# Substitutions in a minibinder against a TnsA-like transposase subunit

The starting design is a helical minibinder of 64 residues, modelled with its second helix lying against the target, the TnsA-like heteromeric transposase endonuclease subunit from Streptomyces.

Target sequence: MAVPAGVDHAGPCIELSYVDAVHGRRRRPLRDCVTGRFEDVDPVRTFRWSRGERHFPGWYWSATTGQHVGFESWLERDRLLLMDFDPNVVGISSQPFWLHWHDGKRERRHAPDYFVRRADGSAVVVDVRADDRIEPKDAEAFEMTRLLCAQAGWRFERLGTPDAVVLANARWLSRYRHPRCLHDPAAARLREVFAAPEPLMVGADAAGDRLLTLPVLFHLLWTQDLTSEAMTVELLGPDTIVHLANGVGR

Starting binder sequence: MDEELAEEVVKEYEEELEKDPDLTKFQKEHLTLKLKAFLKAKGVNSSKSPKTYIAEFQEYIENF

This is the structural model for those sequences.
Amino acid sequence: MAVPAGVDHAGPCIELSYVDAVHGRRRRPLRDCVTGRFEDVDPVRTFRWSRGERHFPGWYWSATTGQHVGFESWLERDRLLLMDFDPNVVGISSQPFWLHWHDGKRERRHAPDYFVRRADGSAVVVDVRADDRIEPKDAEAFEMTRLLCAQAGWRFERLGTPDAVVLANARWLSRYRHPRCLHDPAAARLREVFAAPEPLMVGADAAGDRLLTLPVLFHLLWTQDLTSEAMTVELLGPDTIVHLANGVGR
Amino acid sequence: MDEELAEEVVKEYEEELEKDPDLTKFQKEHLTLKLKAFLKAKGVNSSKSPKTYIAEFQEYIENF
């Protein structure tokens, strides 16, 4: 439990340590950092990369940023993938900074898992932890992190295990997230076909040879130029109703 | 192209896909079709094993 004196003085004592691409390592008061572009910083911790452990930890190539973003658990990889899929996320960085504060007795620090920039300009600080792995001390640490982030005007989210259907569909579509999957003539035909709702395979076949049109269709679902309300409740399949997203091409 | 070897590669891949409980029938069929197209484009000969062709295909699809 933080003592009142330490917490009451936390404003001047709250600092960030981070790696700025232009200035190198920095340690600054949090209040001076509120306009910082922490979606663009390098990680402050060394990721543990096991040569024999090809499943964990690793790099995830993000379609949002065009760069690789690190993860240290399968849950982190899954959440990173979902953030990359979210059309309102425009920036993602891993381990963006150390938050430093004094709890009244000792200096403490924490490096959040991700910093996320949203299209409306707001920022979200993310820690990834399974719902069933939160002990009382972890809950206290997350609450402190939330309070510190709020002083910068940032939201804080602790993200646990995602919905299984949403994740399964997003993971499948992520195979087609890279812009090289886009084939302009096929994409144009697919947009024409799906201007009205159609079953996925009916539309794919109407747009051309399904060997060509399915990868492009999956890419357009990843970019959300095409959408389906069914993907939150059922696995993507040949009968899934797909349609042109509202506002696409306007 | 060695069509007997290509058929062996596809069969082995289908057997691997059947072991994955997270893949739907639709997804397995799509991946198999994509493998067939990959083998046709690459050309298949006895210089490589079915496992090697599958590994190359998996690397190919992971880089997109």

Along that helix, binder F26 nestles among target L200, M201, F218, G237 and P238. Binder Q27, H30 and L31 gather around target W172, while binder L33 and A37 meet target L211. From the binder's loops, T24 reaches target L235 and F64 reaches target R180.

Every structure and outcome here is a computed view of the interface, not a laboratory measurement. Each trial alters the best design so far, called the reference, and is compared with it.

## Trial 1: E14R and F26Y

If the reference acquires E14R and F26Y, which way does binding move?

Result: Sharply downward, the prediction says. The variant has no reliable placement on the target. Binder E14, in the first helix, has no lasting contact to lose, so suspicion falls on F26Y, which may push a hydroxyl into a greasy pocket.

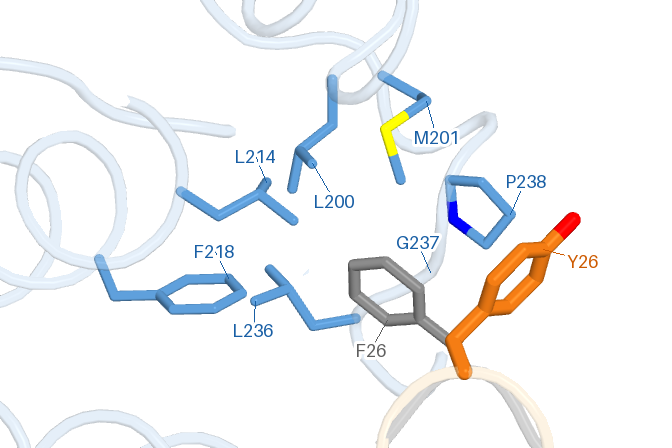
F26Y overlaid on the earlier pose, with the old side chain gray, the new one orange and target residues, including M201, F218 and P238, blue. Only one of the repeated predictions is pictured each time, with dashes for its possible hydrogen bonds; only those that persist from model to model count as bonds in the text.

## Trial 2: Q27Y and H30Y

Is the Q27Y and H30Y variant expected to keep, gain or lose binding?

Result: It is expected to lose a great deal. No dependable bound structure emerges. Both original residues touch target W172, and two tyrosines may crowd it, though either substitution could be responsible.

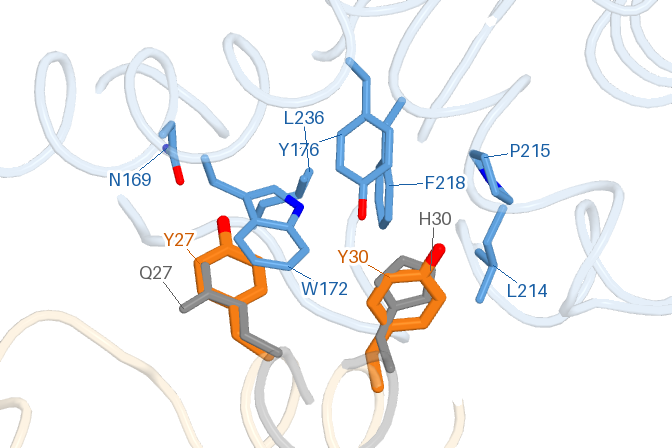
Q27Y and H30Y with target W172, Y176 and F218.

## Trial 3: A37M and F64D

Before A37M and F64D go on the order sheet, do they hurt binding?

Result: Yes, predicted binding suffers badly. The binder's position becomes uncertain. Methionine may be too long beside target L211, or aspartate may poorly replace the ring lying against target R180, despite its complementary charge.

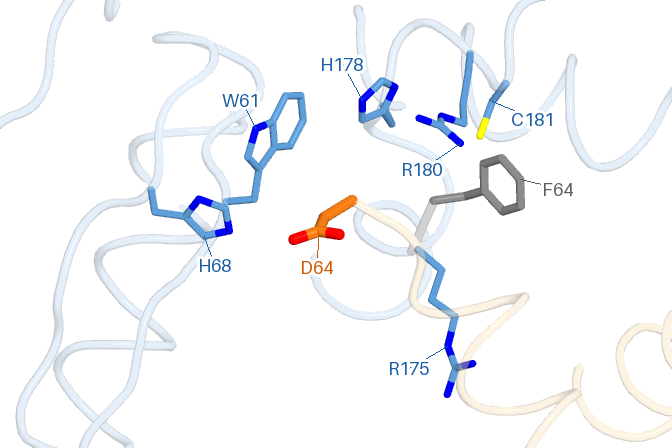
F64D overlaid on the earlier pose, with target W61, H178 and R180.

## Trial 4: H30F

Suppose the reference takes on H30F: where does binding go?

Result: Upward, by prediction. Phenylalanine keeps histidine's contacts with target W172, L214, P215 and F218 and gives up a hydrogen bond to target Y176. This hydrophobic patch seems to value a nonpolar occupant above that bond. H30F is carried forward.

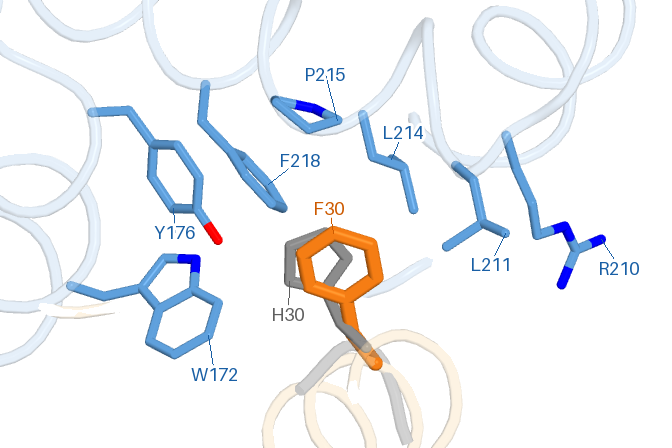
H30F with target W172, Y176, L214, P215 and F218.

## Trial 5: K34E and A37G

Should we expect K34E and A37G to preserve, strengthen or weaken binding?

Result: Predicted binding stays about level. Binder K34 only grazes target Y176 and L211, whereas glutamate forms a hydrogen bond to Y176. Binder position 37 brushes target L211 either way. The new bond brings no evident net benefit, and the reference stands.

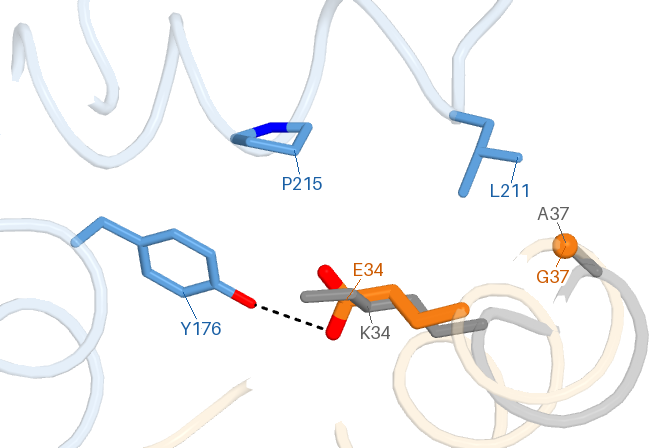
K34E and A37G with target Y176, L211 and P215.

## Trial 6: Q27F and K34I

Would ordering Q27F and K34I mean sacrificing binding?

Result: Yes, the predicted loss is large. The variant cannot be placed with any certainty. Both substitutions replace flexible polar side chains with stiffer hydrophobic ones, which may fit poorly near target W172 and Y176.

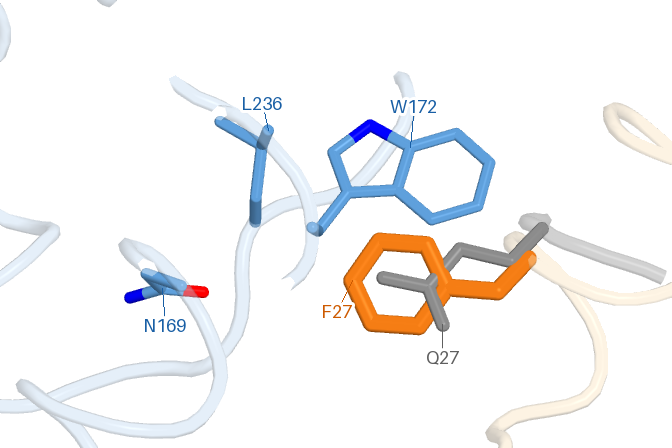
Q27F with target N169, W172 and L236.

## Trial 7: K34Y and F64E

With K34Y and F64E added, which direction does binding take?

Result: Downward, as computed. Tyrosine skims target Y176 and L211 as lysine does, and also P215. At the binder's end, glutamate trades faint contact with target R180 and C181 for salt bridges to target R77 and R177, while binder F30 gains contact with target Y176. These apparent gains leave the decline unexplained.

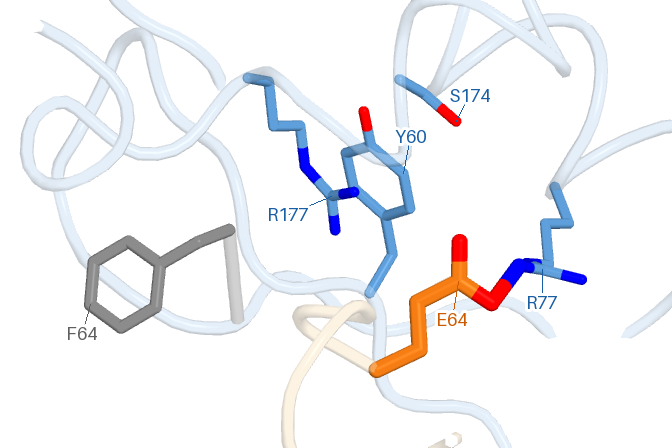
F64E with target R77 and R177, the old binder overlaid on the new pose.

## Trial 8: F26I

Does the F26I variant stand to keep, gain or lose binding?

Result: It is predicted to lose heavily. No trustworthy arrangement of the complex remains. In the reference, the ring lies against target M201, F218, G237 and P238, and a shorter, branched isoleucine probably cannot span that pocket. Hydrophobicity alone appears insufficient.

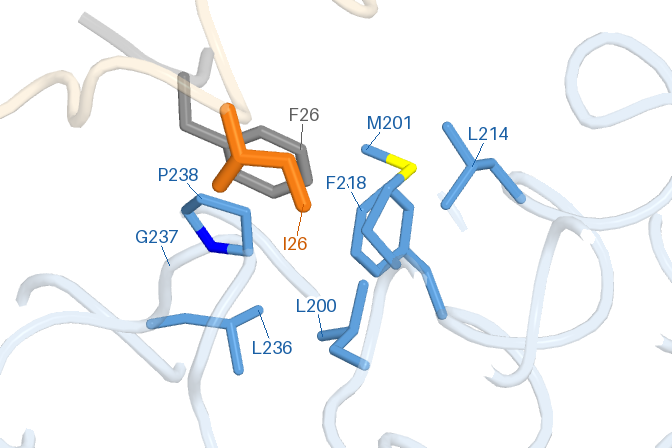
F26I with target M201, F218, G237 and P238.

## Trial 9: E16K and F30H

Before we order E16K and F30H, is there a cost to binding?

Result: Yes, modelled binding suffers. Binder position 16, in the first helix, makes no persistent contact in either form. Histidine touches the same hydrophobic patch as phenylalanine and restores the hydrogen bond to target Y176. Since this reverses trial 4, F30H is the likelier cause.

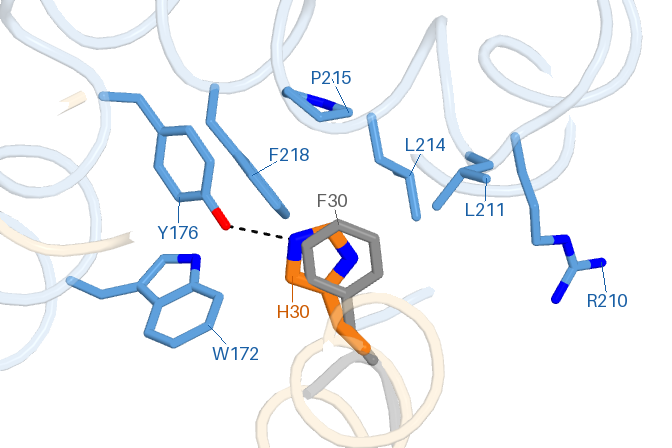
F30H with target W172, Y176, L214, P215 and F218.

## Trial 10: F30A and K34R

If F30A and K34R enter the reference, how does binding shift?

Result: Strongly upward, in the prediction. Alanine still touches target W172 and F218 but no longer reaches L214 or P215. Arginine lies along target Y176 and donates a hydrogen bond to the backbone of target R175.

Elsewhere, binder F26 gains target L236, and binder Y60 settles against target R180, adding a backbone hydrogen bond. Binder D22 loses a salt bridge to target R171, and binder T24 leaves target L235. The smaller side chain may let the helix reseat while arginine secures it, but neither substitution is tested alone. Both are carried forward.

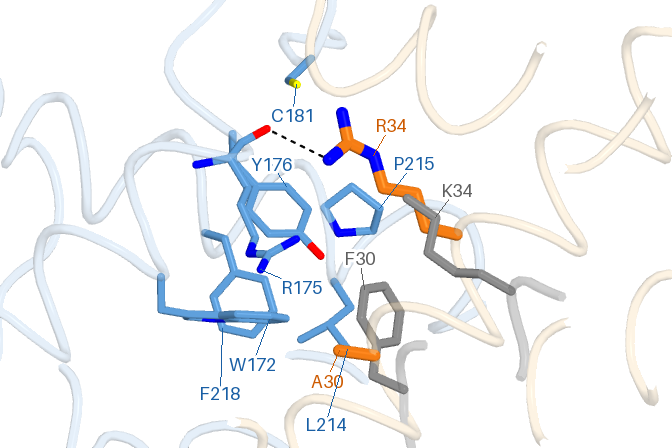
F30A and K34R with target W172, R175, Y176 and F218.

## Trial 11: L31V and A37S

Is binding likely to hold, rise or fall with L31V and A37S?

Result: It is expected to fall. Valine still meets target W172, serine still meets target L211, and binder L23 gains contact with W172, so the contacts offer no clear explanation. Both new residues favor helices less than those they replace, which may matter.

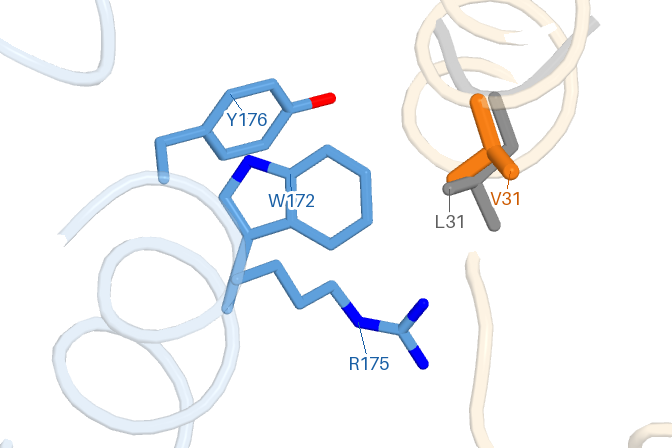
L31V with target W172, R175 and Y176.

## Trial 12: L31F and L33A

If L31F and L33A go on the order sheet, does binding suffer?

Result: Yes, severely, by prediction. Phenylalanine keeps target W172 and adds R175, but alanine reduces leucine's contact with target R210 and L211 to a glancing touch on L211. Lost packing there is a plausible cause, though the larger ring could also contribute.

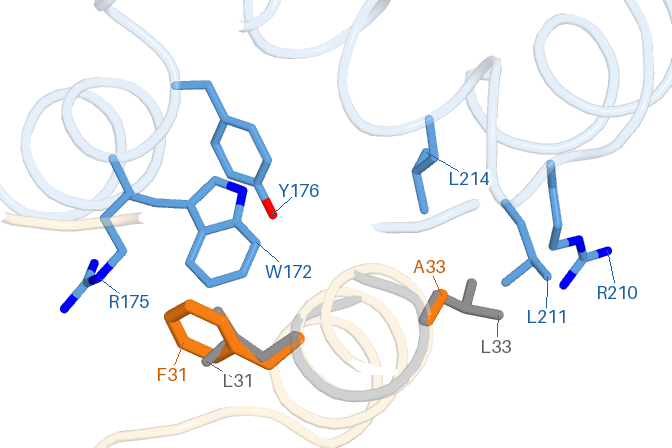
L31F and L33A with target W172, R175, R210 and L211.

## Trial 13: F26V

Were the reference to acquire F26V, where would binding head?

Result: Steeply downward, as modelled. The variant finds no convincing seat. Valine is probably too small to replace a ring touching target M201, F218, L236, G237 and P238, echoing the result with isoleucine.

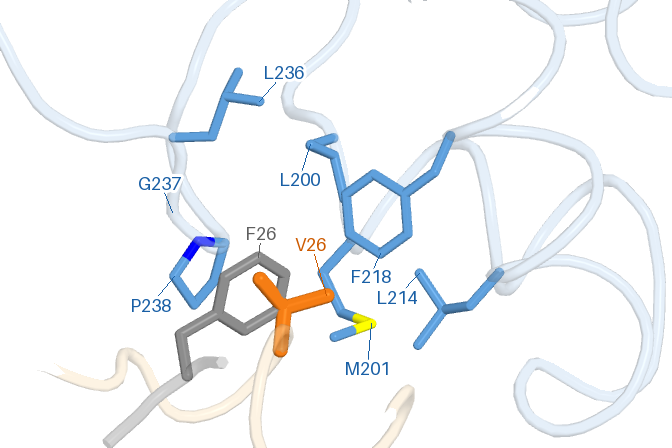
F26V with target M201, F218, L236 and P238.

## Trial 14: A37G and I61A

Would the A37G and I61A variant keep, gain or lose binding?

Result: It is predicted to gain. Glycine loosens the contact with target L211, while binder position 61, in the third helix, only brushes target R175 before and after. Binder L31 now also rests against R175. Trimming side chains may allow a better fit, but the credit cannot be divided, and A37G with K34E is neutral in trial 5. A37G and I61A are carried forward.

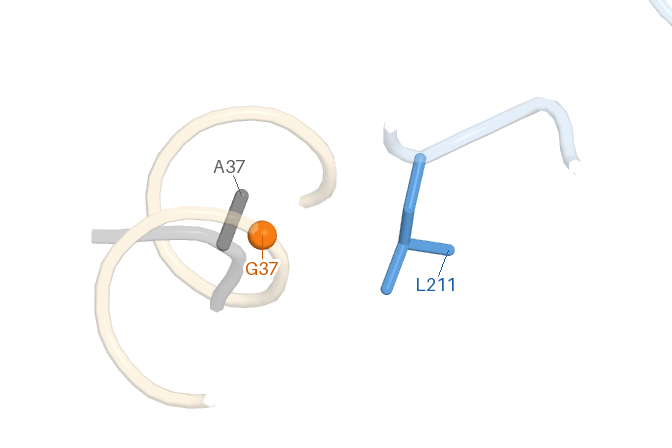
A37G with target L211.

## Trial 15: Q27N and R34M

Before ordering Q27N and R34M, should we expect harm to binding?

Result: Yes, computed binding drops greatly. Asparagine retains contact with target W172. Methionine keeps target Y176 and adds L214, P215 and F218, and binder F26 gains target L200, but the hydrogen bond to the target R175 backbone disappears. That bond may outweigh the extra hydrophobic contact, although shortening binder Q27 could also be costly.

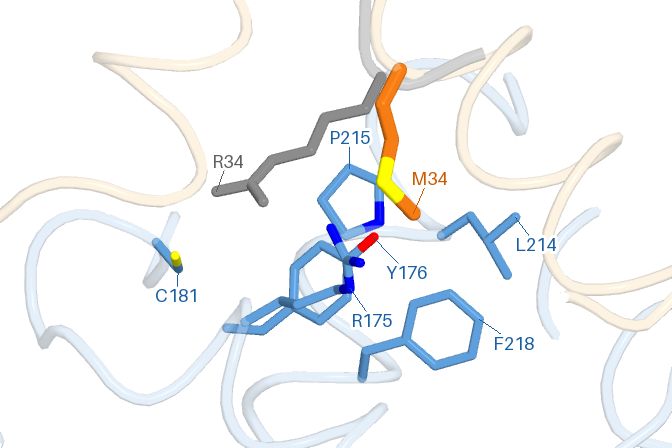
R34M with target R175, Y176, L214, P215 and F218.

## What this target wants from a binder

The best design overall comes from trial 14 and carries H30A, K34R, A37G and I61A relative to the start. Its predicted binding is far better than the starting design's, and its interface is modelled with confidence.

Final binder sequence: MDEELAEEVVKEYEEELEKDPDLTKFQKEALTLRLKGFLKAKGVNSSKSPKTYIAEFQEYAENF

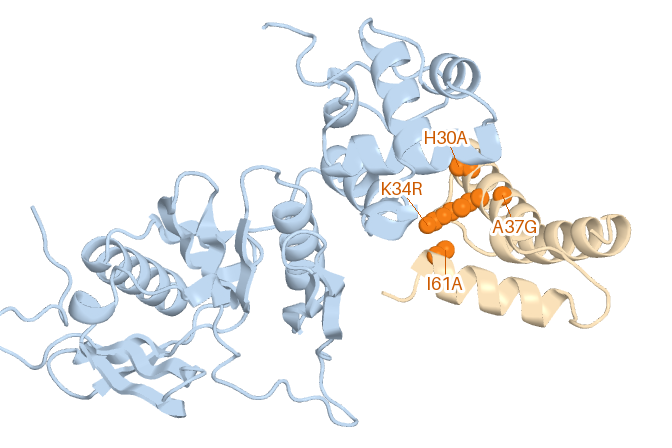
The whole final complex, with the target pale blue, the binder pale orange and side chains that differ from the start as orange spheres.

The predictions favor an interface carried by the binder's second helix, with phenylalanine at position 26 filling the pocket around target M201, F218 and P238. Binder position 30 does best when nonpolar, especially as alanine paired with R34, which reaches target Y176 and the R175 backbone. They also favor keeping binder Q27 and L31 against target W172, and binder L33 against target R210 and L211. Small residues at binder positions 37 and 61 help as a pair. Around this core, binder K36 meets target L211, binder Y60 meets target R180, and binder F64 rests against target W61, R177, H178 and R180.

The clearest thing to avoid is a smaller, branched side chain at binder position 26. On the weaker evidence of paired substitutions, the predictions also disfavor tyrosine at 26, aromatic residues at 27, replacing the leucines at 31 and 33, hydrophobic residues at 34 and acidic residues at 64.